# Side-chain swaps in a minibinder against a tick salivary lipocalin

An isoleucine on a loop of the putative group I salivary lipocalin from *Rhipicephalus pulchellus* lies against the first and third helices of a 70-residue minibinder. Around it, the site offers aromatic rings, charged side chains and accessible backbone. Every structure and outcome described here is computed, and none comes from a laboratory measurement.

Target sequence: MFVEYKGMTGMLKITILALVLTATGKLRNAADAKAPPAPGCANETTAQNKFQLFWREHKKVWTVNSTVIFYNCEWEEANITESGLASITHFYTYNIETGRAAITHIDAYNMIKFNWTFHKSDMMLSKREDGVIKRRLVYQNKTCAVFWDEITRRDAKSKSKPFKKGRLYRLVVDDSSETEVSDECKKRYDKARGHLQSYMIYRQECKNNSTKSSQ

Starting binder: MEEEVKKEIQKYLKENGDGLVMSVFEVFDELKEKAKKAGKKSKKAQKKAEKALKAIEKIKKKFEKENKDN

This is the structural model for those sequences.
């Protein structure tokens, strides 16, 4: 009931995720361990993470296509922090009985806190009690981007069993773009996904336009 | 059977909000596993499970066709 989860329940999920991510923010790859730089350590070069640069330029992006379906009408914003960002995904659930159900004004959302990786400027990680989310920025331009996610799930009943890994690609477009994803972004998404099936996530009805009917 | 399966899928989508988010196809896979487990209890349960598995797959294929790009 993601539509019913607007407000309190959605915020509770976000709050729980934030608490877990804060606690697991100390769980880093051994290669990611960093000593605080001494004041005036001038010989250290800091490269900005590409997600930080991306989210400075993009306030709101829609998922146009994805190789895996989570939600209907998915759009994302992010709050940049010193060590990473908080990604906030807004959505509607699918209605299996009616198919592409009419768009509602009620937002449900999920928040995921990511930390940068210094050894890969195009990647960020979210370590959780129930799994790990790895995200990579595959391509970007002024209007759109291609994201890659790897989701590793931990079986709660057996910590010694292999994790389930799922991988997906998403084609996203800046909300300020009028109508269409650039050909370059489409080309890069198609190249990255290869033979993986692509699904449509965005529809014109997803924008909250009260004067438009479903067509 | 198909109508009962649709209601169960919708219920699972509504209730699956804690922890790591499941994709729609992961929900289908979870329900298939539940049906397989329920079908191990008896021959009558096995026949019901086989019907449920066929219904889940039919709904999944329709859902996938409706959402495929192109």
């Amino acid at each position: 009931m993601f539509v019913e989860y607007k407000g309190m329940t959605g915020m509770l999920k976000i709050t729980i995720l934030a608490l877990v991510l804060t606690a697991t923010g100390k769980l880093r790859n051994a290669a990611d361990a960093k000593a605080p730089p001494a004041p005036g350590c001038a010989n250290e070069t800091t490269a900005q993470n590409k997600f930080q640069l991306f989210w400075r330029e993009h306030k709101k992006v829609w998922t146009v296509n994805s190789t895996v379906i989570f939600y209907n009408c998915e759009w994302e914003e992010a709050n940049i922090t010193e060590s990473g960002l908080a990604s906030i995904t807004h959505f509607y659930t699918y209605n299996i009985e009616t198919g592409r159900a009419a768009i509602t004004h009620i937002d449900a959302y999920n928040m995921i806190k990511f930390n940068w990786t210094f050894h890969k400027s195009d990647m960020m990680l979210s370590k959780r009690e129930d799994g790990v989310i790895k995200r990579r920025l595959v391509y970007q331009n002024k209007t759109c981007a291609v994201f890659w996610d790897e989701i590793t799930r931990r079986d709660a009943k057996s910590k010694s069993k292999p994790f389930k890994k799922g991988r997906l690609y998403r084609l996203v477009v800046d909300d300020s773009s009028e109508t269409e994803v650039s050909d370059e972004c489409k080309k890069r998404y198609d190249k990255a996904r290869g033979h993986l099936q692509s699904y449509m996530i965005y529809r014109q009805e997803c924008k909250n336009n009260s004067t438009k009917s479903s067509q | 059977m198909e109508e009962e399966v649709k209601k169960e899928i919708q219920k699972y989508l509504k209730e699956n909000g804690d922890g790591l988010v499941m994709s729609v196809f992961e929900v289908f896979d979870e329900l298939k596993e539940k049906a397989k487990k329920a079908g191990k209890k008896s021959k009558k349960a096995q026949k019901k499970a086989e019907k449920a598995l066929k219904a889940i797959e039919k709904i999944k294929k329709k859902f996938e066709k409706e959402n495929k790009d192109n």

That isoleucine is the target's Ile96. Each round alters the binder and is compared with the working design, the best so far.

## Glutamate at position 6

Glutamate in place of Lys6 is predicted to be damaging. The lysine, in helix 1, rests against target Ile96, whereas the variant cannot be placed with confidence. Binder Glu3 already lies near target Glu97, so another negative charge may add repulsion. Lys6 stays.

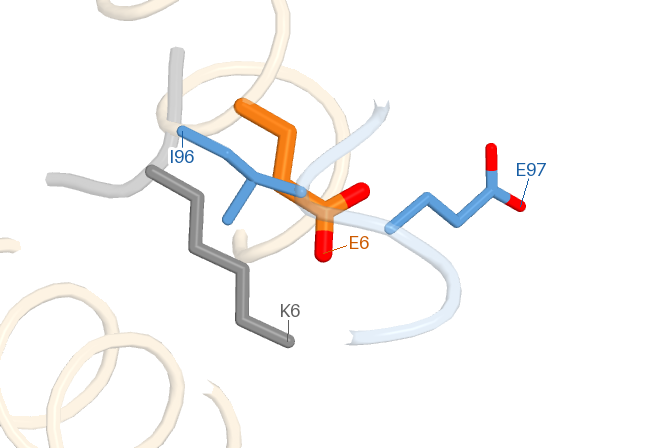
Glutamate in place of Lys6 near Ile96 and Glu97, with the old side chain gray, the new one orange and target residues blue. Each close-up shows one of several predicted models, with close polar atoms joined by dashes; the text goes by what most predictions agree on, which may be fewer bonds.

## Aspartate at position 20

Aspartate in place of Leu20 is predicted to be tolerated, with no gain to justify keeping it. This loop leucine meets target Arg128, Asp130, Ile133 and Arg153. The pose shifts and the aspartate meets target Leu12 instead, so the leucine's contacts appear dispensable in that arrangement.

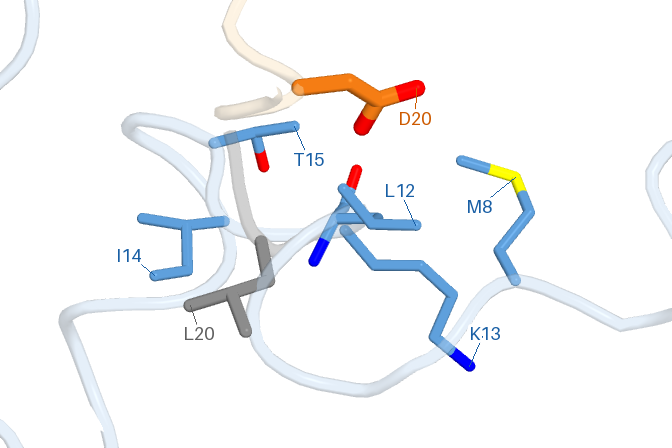
Aspartate in place of Leu20 near target Leu12 and Lys13, with the old binder laid onto the new pose.

## Valine at 9 and tyrosine at 23

With valine in place of Ile9 and tyrosine in place of Ser23, predicted affinity decreases sharply, and both are discarded. Ile9 touches target Ile96 and the loop's Ser23 touches target Phe70, but the variant has no reliable pose. Lost hydrophobic cover or crowding by the new ring could be responsible.

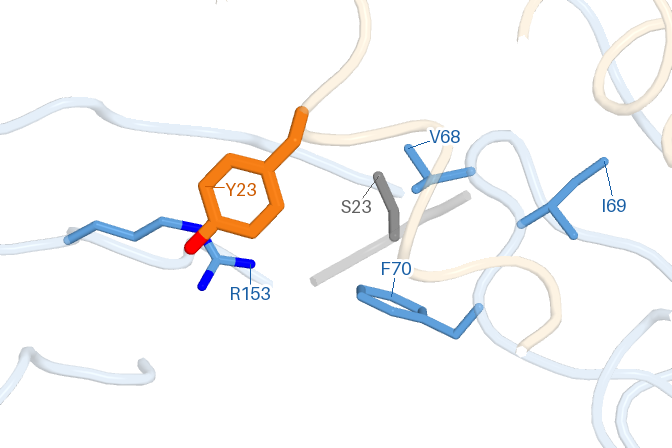
Tyrosine in place of Ser23 near target Ile69 and Phe70, with the variant laid onto the earlier pose.

## Phenylalanine at 6 and tryptophan at 26

Phenylalanine in place of Lys6 and tryptophan in place of Glu26 are computed to be unfavorable and are dropped. In a shifted pose, Phe6 meets target Tyr94 and Asn95 instead of Ile96. Trp26, in helix 2, lies against target Ile151, Arg153, Lys164 and Lys165, but forfeits the salt bridge to Arg153. Binder Gln10 also loses its hydrogen bonds to the backbone of target Tyr94 and Ile96. Aromatic surface seems a poor trade for these polar links.

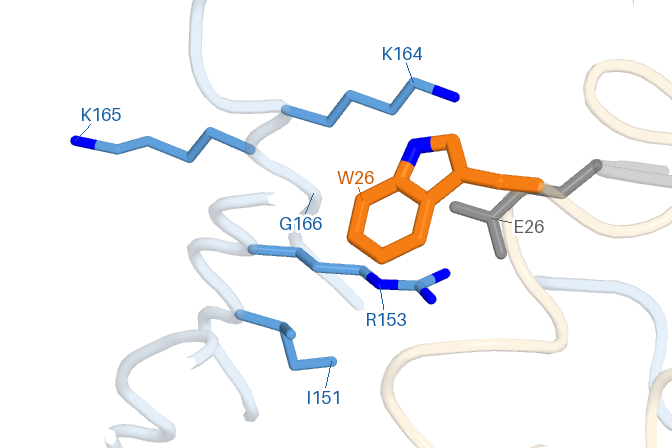
Tryptophan in place of Glu26 near target Ile151, Arg153 and Lys164.

## Glycine at 18 and 21

Glycine in place of both Asp18 and Val21 makes the binder more likely to bind, by the model, and this becomes the working design. Asp18 has no steady partner, while Gly18 grazes target Asn110. Gly21 gives up the valine's contact with target Tyr71 but keeps the backbone hydrogen bond to target Arg153. Glycine's flexibility may help the loop settle, though neither swap can be credited alone.

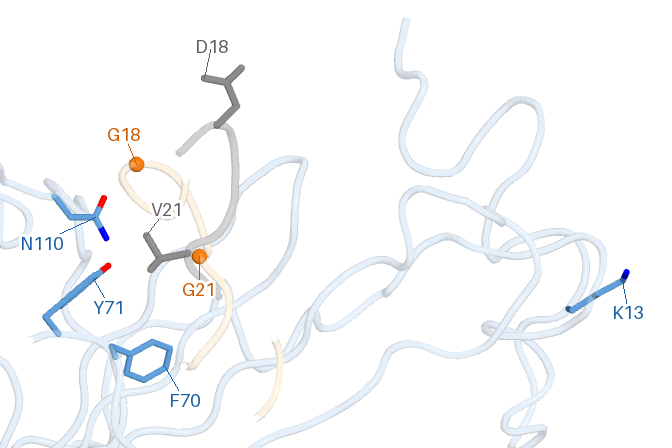
Glycines in place of Asp18 and Val21 near target Phe70, Tyr71 and Asn110.

## Tyrosine at 20 and valine at 23

Tyrosine in place of Leu20 with valine in place of Ser23 is predicted to be severely damaging, so neither is retained. Leu20 lies among target Arg128, Asp130, Gly131, Ile133 and Ile151, and Ser23 against target Phe70. The variant yields no trustworthy pose, perhaps because the larger side chains crowd the loop.

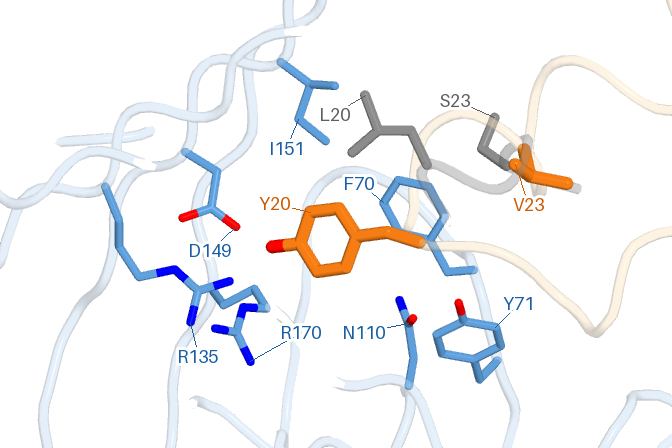
Tyrosine in place of Leu20 and valine in place of Ser23 near target Phe70 and Ile151, with the variant laid onto the earlier pose.

## Glutamine at 66 and glutamate at 67

Predicted affinity decreases with glutamine in place of Glu66 and glutamate in place of Asn67, both in helix 3. The pose shifts, and position 66 trades a backbone hydrogen bond to target Arg100 for a bond to the backbone of target Glu97. Glu67 forms a salt bridge with Arg100 but loses the asparagine's bonds to target Met200 and Arg203. The new charge pair apparently does not compensate, and the swaps are dropped.

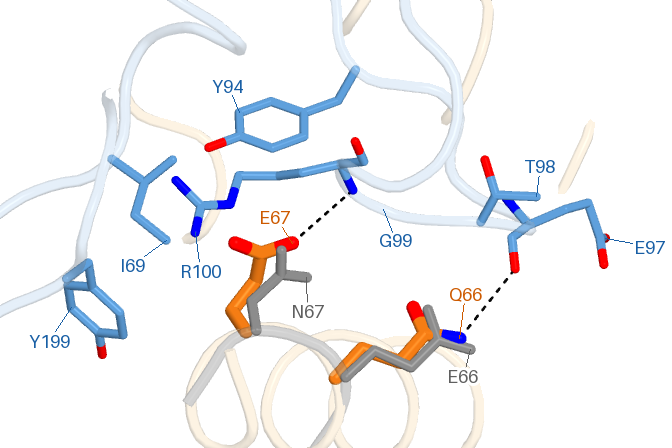
Glutamine in place of Glu66 and glutamate in place of Asn67 near target Glu97 and Arg100, with the old binder laid onto the new pose.

## Tyrosine at 20 and glutamine at 64

Tyrosine in place of Leu20, now with glutamine in place of Glu64, is computed to be unfavorable and is set aside. Gln64 preserves the glutamate's hydrogen bond to target Tyr199. Tyr20 reaches target Ile112 and keeps Ile133 and Ile151, but leaves Arg128, Asp130 and Gly131. Since the ring can be accommodated here, Val23 may have contributed to the earlier loss of pose.

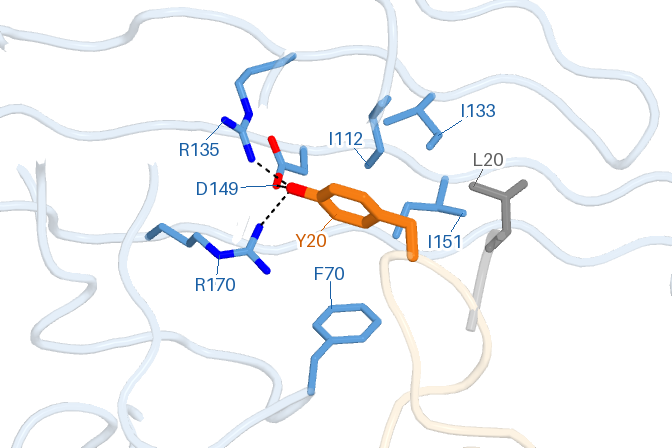
Tyrosine in place of Leu20 near target Ile112, Ile133 and Ile151.

## Phenylalanine at 59 and histidine at 67

Phenylalanine in place of Ile59 and histidine in place of Asn67 leave the binder less likely to bind, by the model. Where the isoleucine only brushes target Ile96, Phe59 covers it and Glu97, but binder Leu13 loses touch with Ile96. His67 keeps the backbone link to target Met200 and bonds to the backbone of target Gly99 instead of to Arg203. The rings may displace useful contacts, and neither is kept.

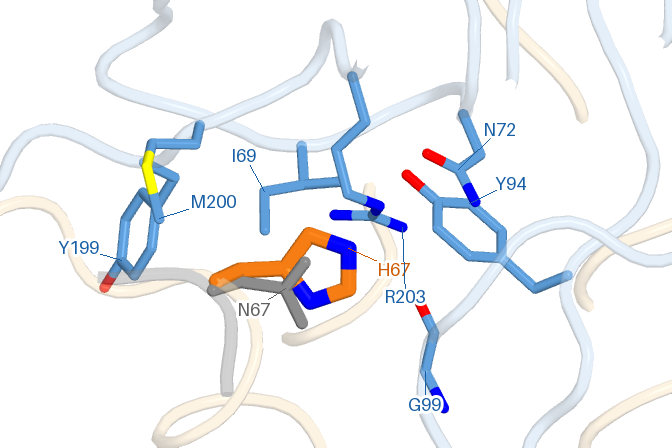
Histidine in place of Asn67 near target Gly99, Met200 and Arg203.

## Arginine at 6 and lysine at 17

Arginine in place of Lys6 and lysine in place of Gly17 are predicted to be advantageous, and both join the working design. Arg6 goes from the lysine's simple contact with target Ile96 to a hydrogen bond with its backbone, and lies against target Glu97, which should suit a positive charge. Unlike the unpartnered glycine, Lys17 lightly touches target Tyr71, Phe91, Ala108 and Asn110. The backbones of binder Asn16 and Gly18 gain bonds to Tyr71 and Asn110, respectively. Either swap could account for the gain.

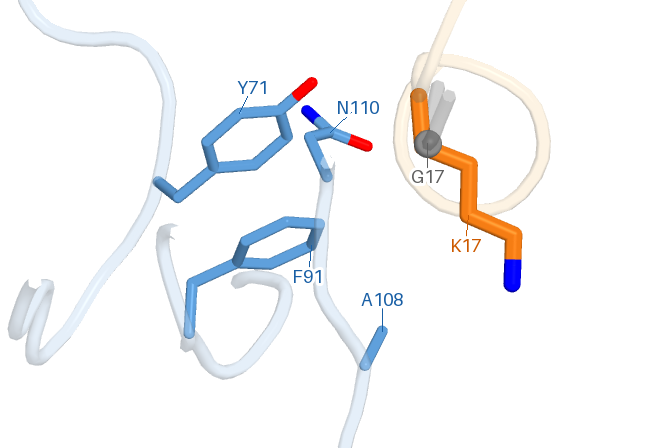
Lysine in place of Gly17 near target Tyr71, Phe91, Ala108 and Asn110.

## Glutamate at 23 and isoleucine at 24

Glutamate in place of Ser23 and isoleucine in place of Val24 are predicted to be damaging and are not kept. Position 23 still meets target Phe70, and position 24 still meets target Ile69 and Tyr94. Elsewhere, the new hydrogen bonds from binder Arg6 and Asn16 disappear, suggesting that extra bulk here disturbs the wider fit.

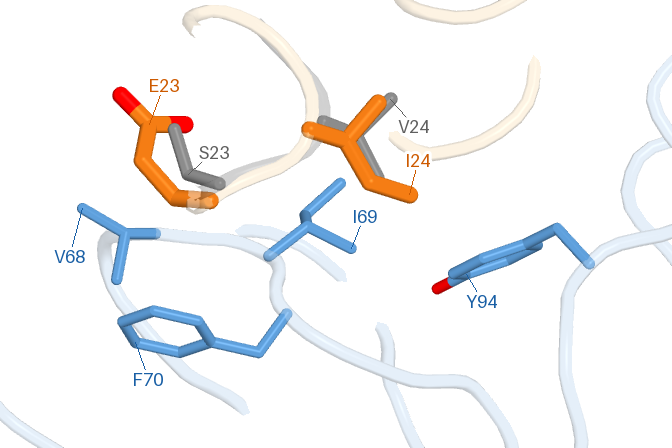
Glutamate in place of Ser23 and isoleucine in place of Val24 near target Ile69, Phe70 and Tyr94.

## Glutamate at position 25

Predicted affinity increases with glutamate in place of Phe25, and the working design adopts it. The phenylalanine, in helix 2, rests against target Tyr199, while the glutamate has no steady partner. Binder Glu64 also loses Tyr199, and Arg6 its bond to the target backbone. The contacts do not explain this gain.

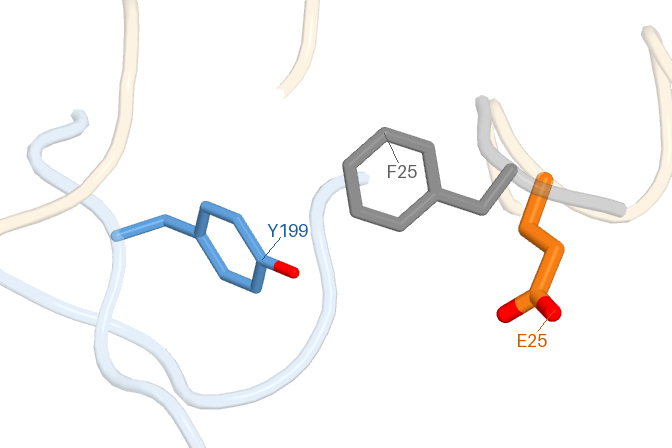
Glutamate in place of Phe25 near target Tyr199.

## Glutamine at 21 and arginine at 62

Glutamine in place of Gly21 with arginine in place of Lys62 is computed to be unfavorable, and the pair is dropped. Position 62, in helix 3, has no steady partner either way. Gln21 keeps the backbone bond to target Arg153 and adds hydrogen bonds to target Tyr71 and Asn110, while binder Leu20 moves from target Arg128 toward Ile151. Glycine's freedom may be worth more than the added bonds.

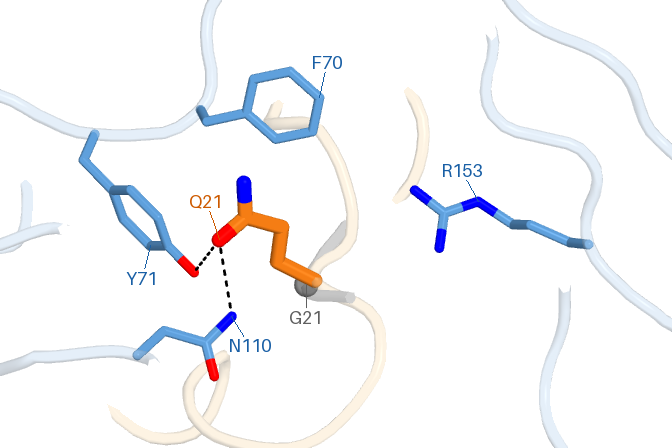
Glutamine in place of Gly21 near target Phe70, Tyr71, Asn110 and Arg153.

## Methionine at 19 and tryptophan at 63

By the model, methionine in place of Gly19 and tryptophan in place of Phe63 make binding less likely, so both are discarded. Trp63 keeps the phenylalanine's contacts with target Ile69, Tyr94 and Ile96 and adds Tyr199. Gly19 skims target Asn110, Ile112, Arg128 and Asp130, whereas Met19 lies against Asp149 and Ile151. Binder Asn16, Gly18 and Leu20 lose backbone hydrogen bonds, which points to a disturbed loop.

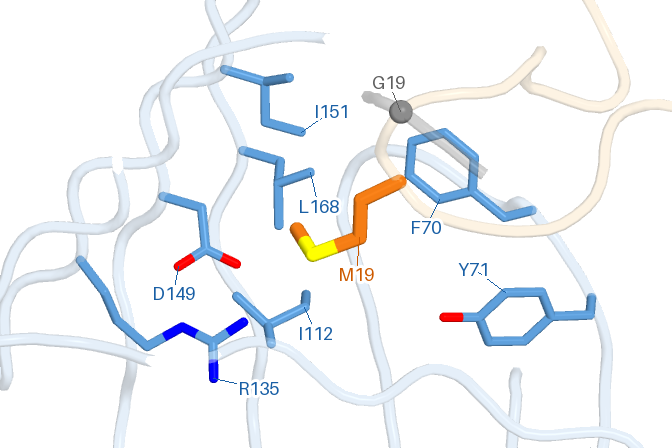
Methionine in place of Gly19 near target Asp149 and Ile151, with the old binder laid onto the new pose.

## Histidine at 7 and leucine at 69

Histidine in place of Lys7 and leucine in place of Asp69 are predicted to be damaging and are not adopted. Position 7, in helix 1, has no steady partner before or after. In the binder's tail, Leu69 keeps the backbone link to target Ser198, but its side chain cannot make the aspartate's hydrogen bond to target Asn65, a plausible cost.

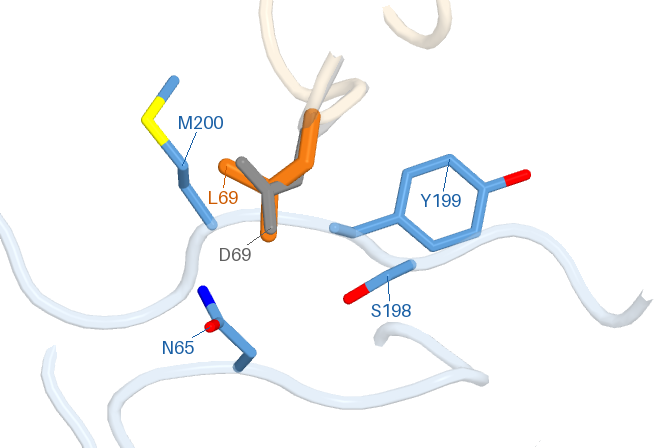
Leucine in place of Asp69 near target Asn65, Ser198, Tyr199 and Met200.

## What this target wants from a binder

The best design carries Arg6, Lys17, Gly18, Gly21 and Glu25. It has a confidently modelled interface and is predicted to be far more likely to bind than the starting binder.

Final binder: MEEEVRKEIQKYLKENKGGLGMSVEEVFDELKEKAKKAGKKSKKAQKKAEKALKAIEKIKKKFEKENKDN

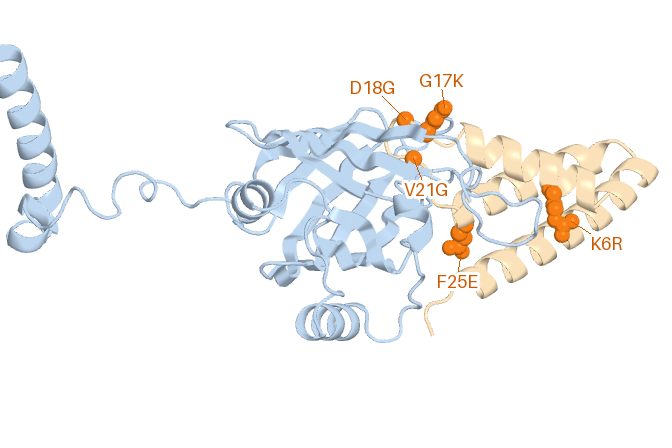
The final complex, with the target pale blue, the binder pale orange and side chains that differ from the start as orange spheres.

The predictions favor hydrophobic cover for target Ile96, Ile69 and Tyr94, supplied by binder Ile9, Leu13, Val24, Ile59 and Phe63. Polar links complete the interface: binder Gln10 to the target backbone at Tyr94 and Ile96, Glu26 to target Arg153, Asn67 to target Met200 and Arg203, and Asp69 to target Asn65 and Ser198.

They also favor a binder loop that bonds through its backbone, with glycines at 18, 19 and 21, Lys17 against target Phe91 and a small serine against target Phe70. Position 6 does best with a positive charge, and position 25 with glutamate rather than phenylalanine.

The models disfavor an acid at position 6, larger side chains at 19, 20, 21 and 23, and replacements that sacrifice the polar links at 26, 67 and 69. Most of these preferences rest on paired swaps, so they are firmer for the combinations than for any single residue.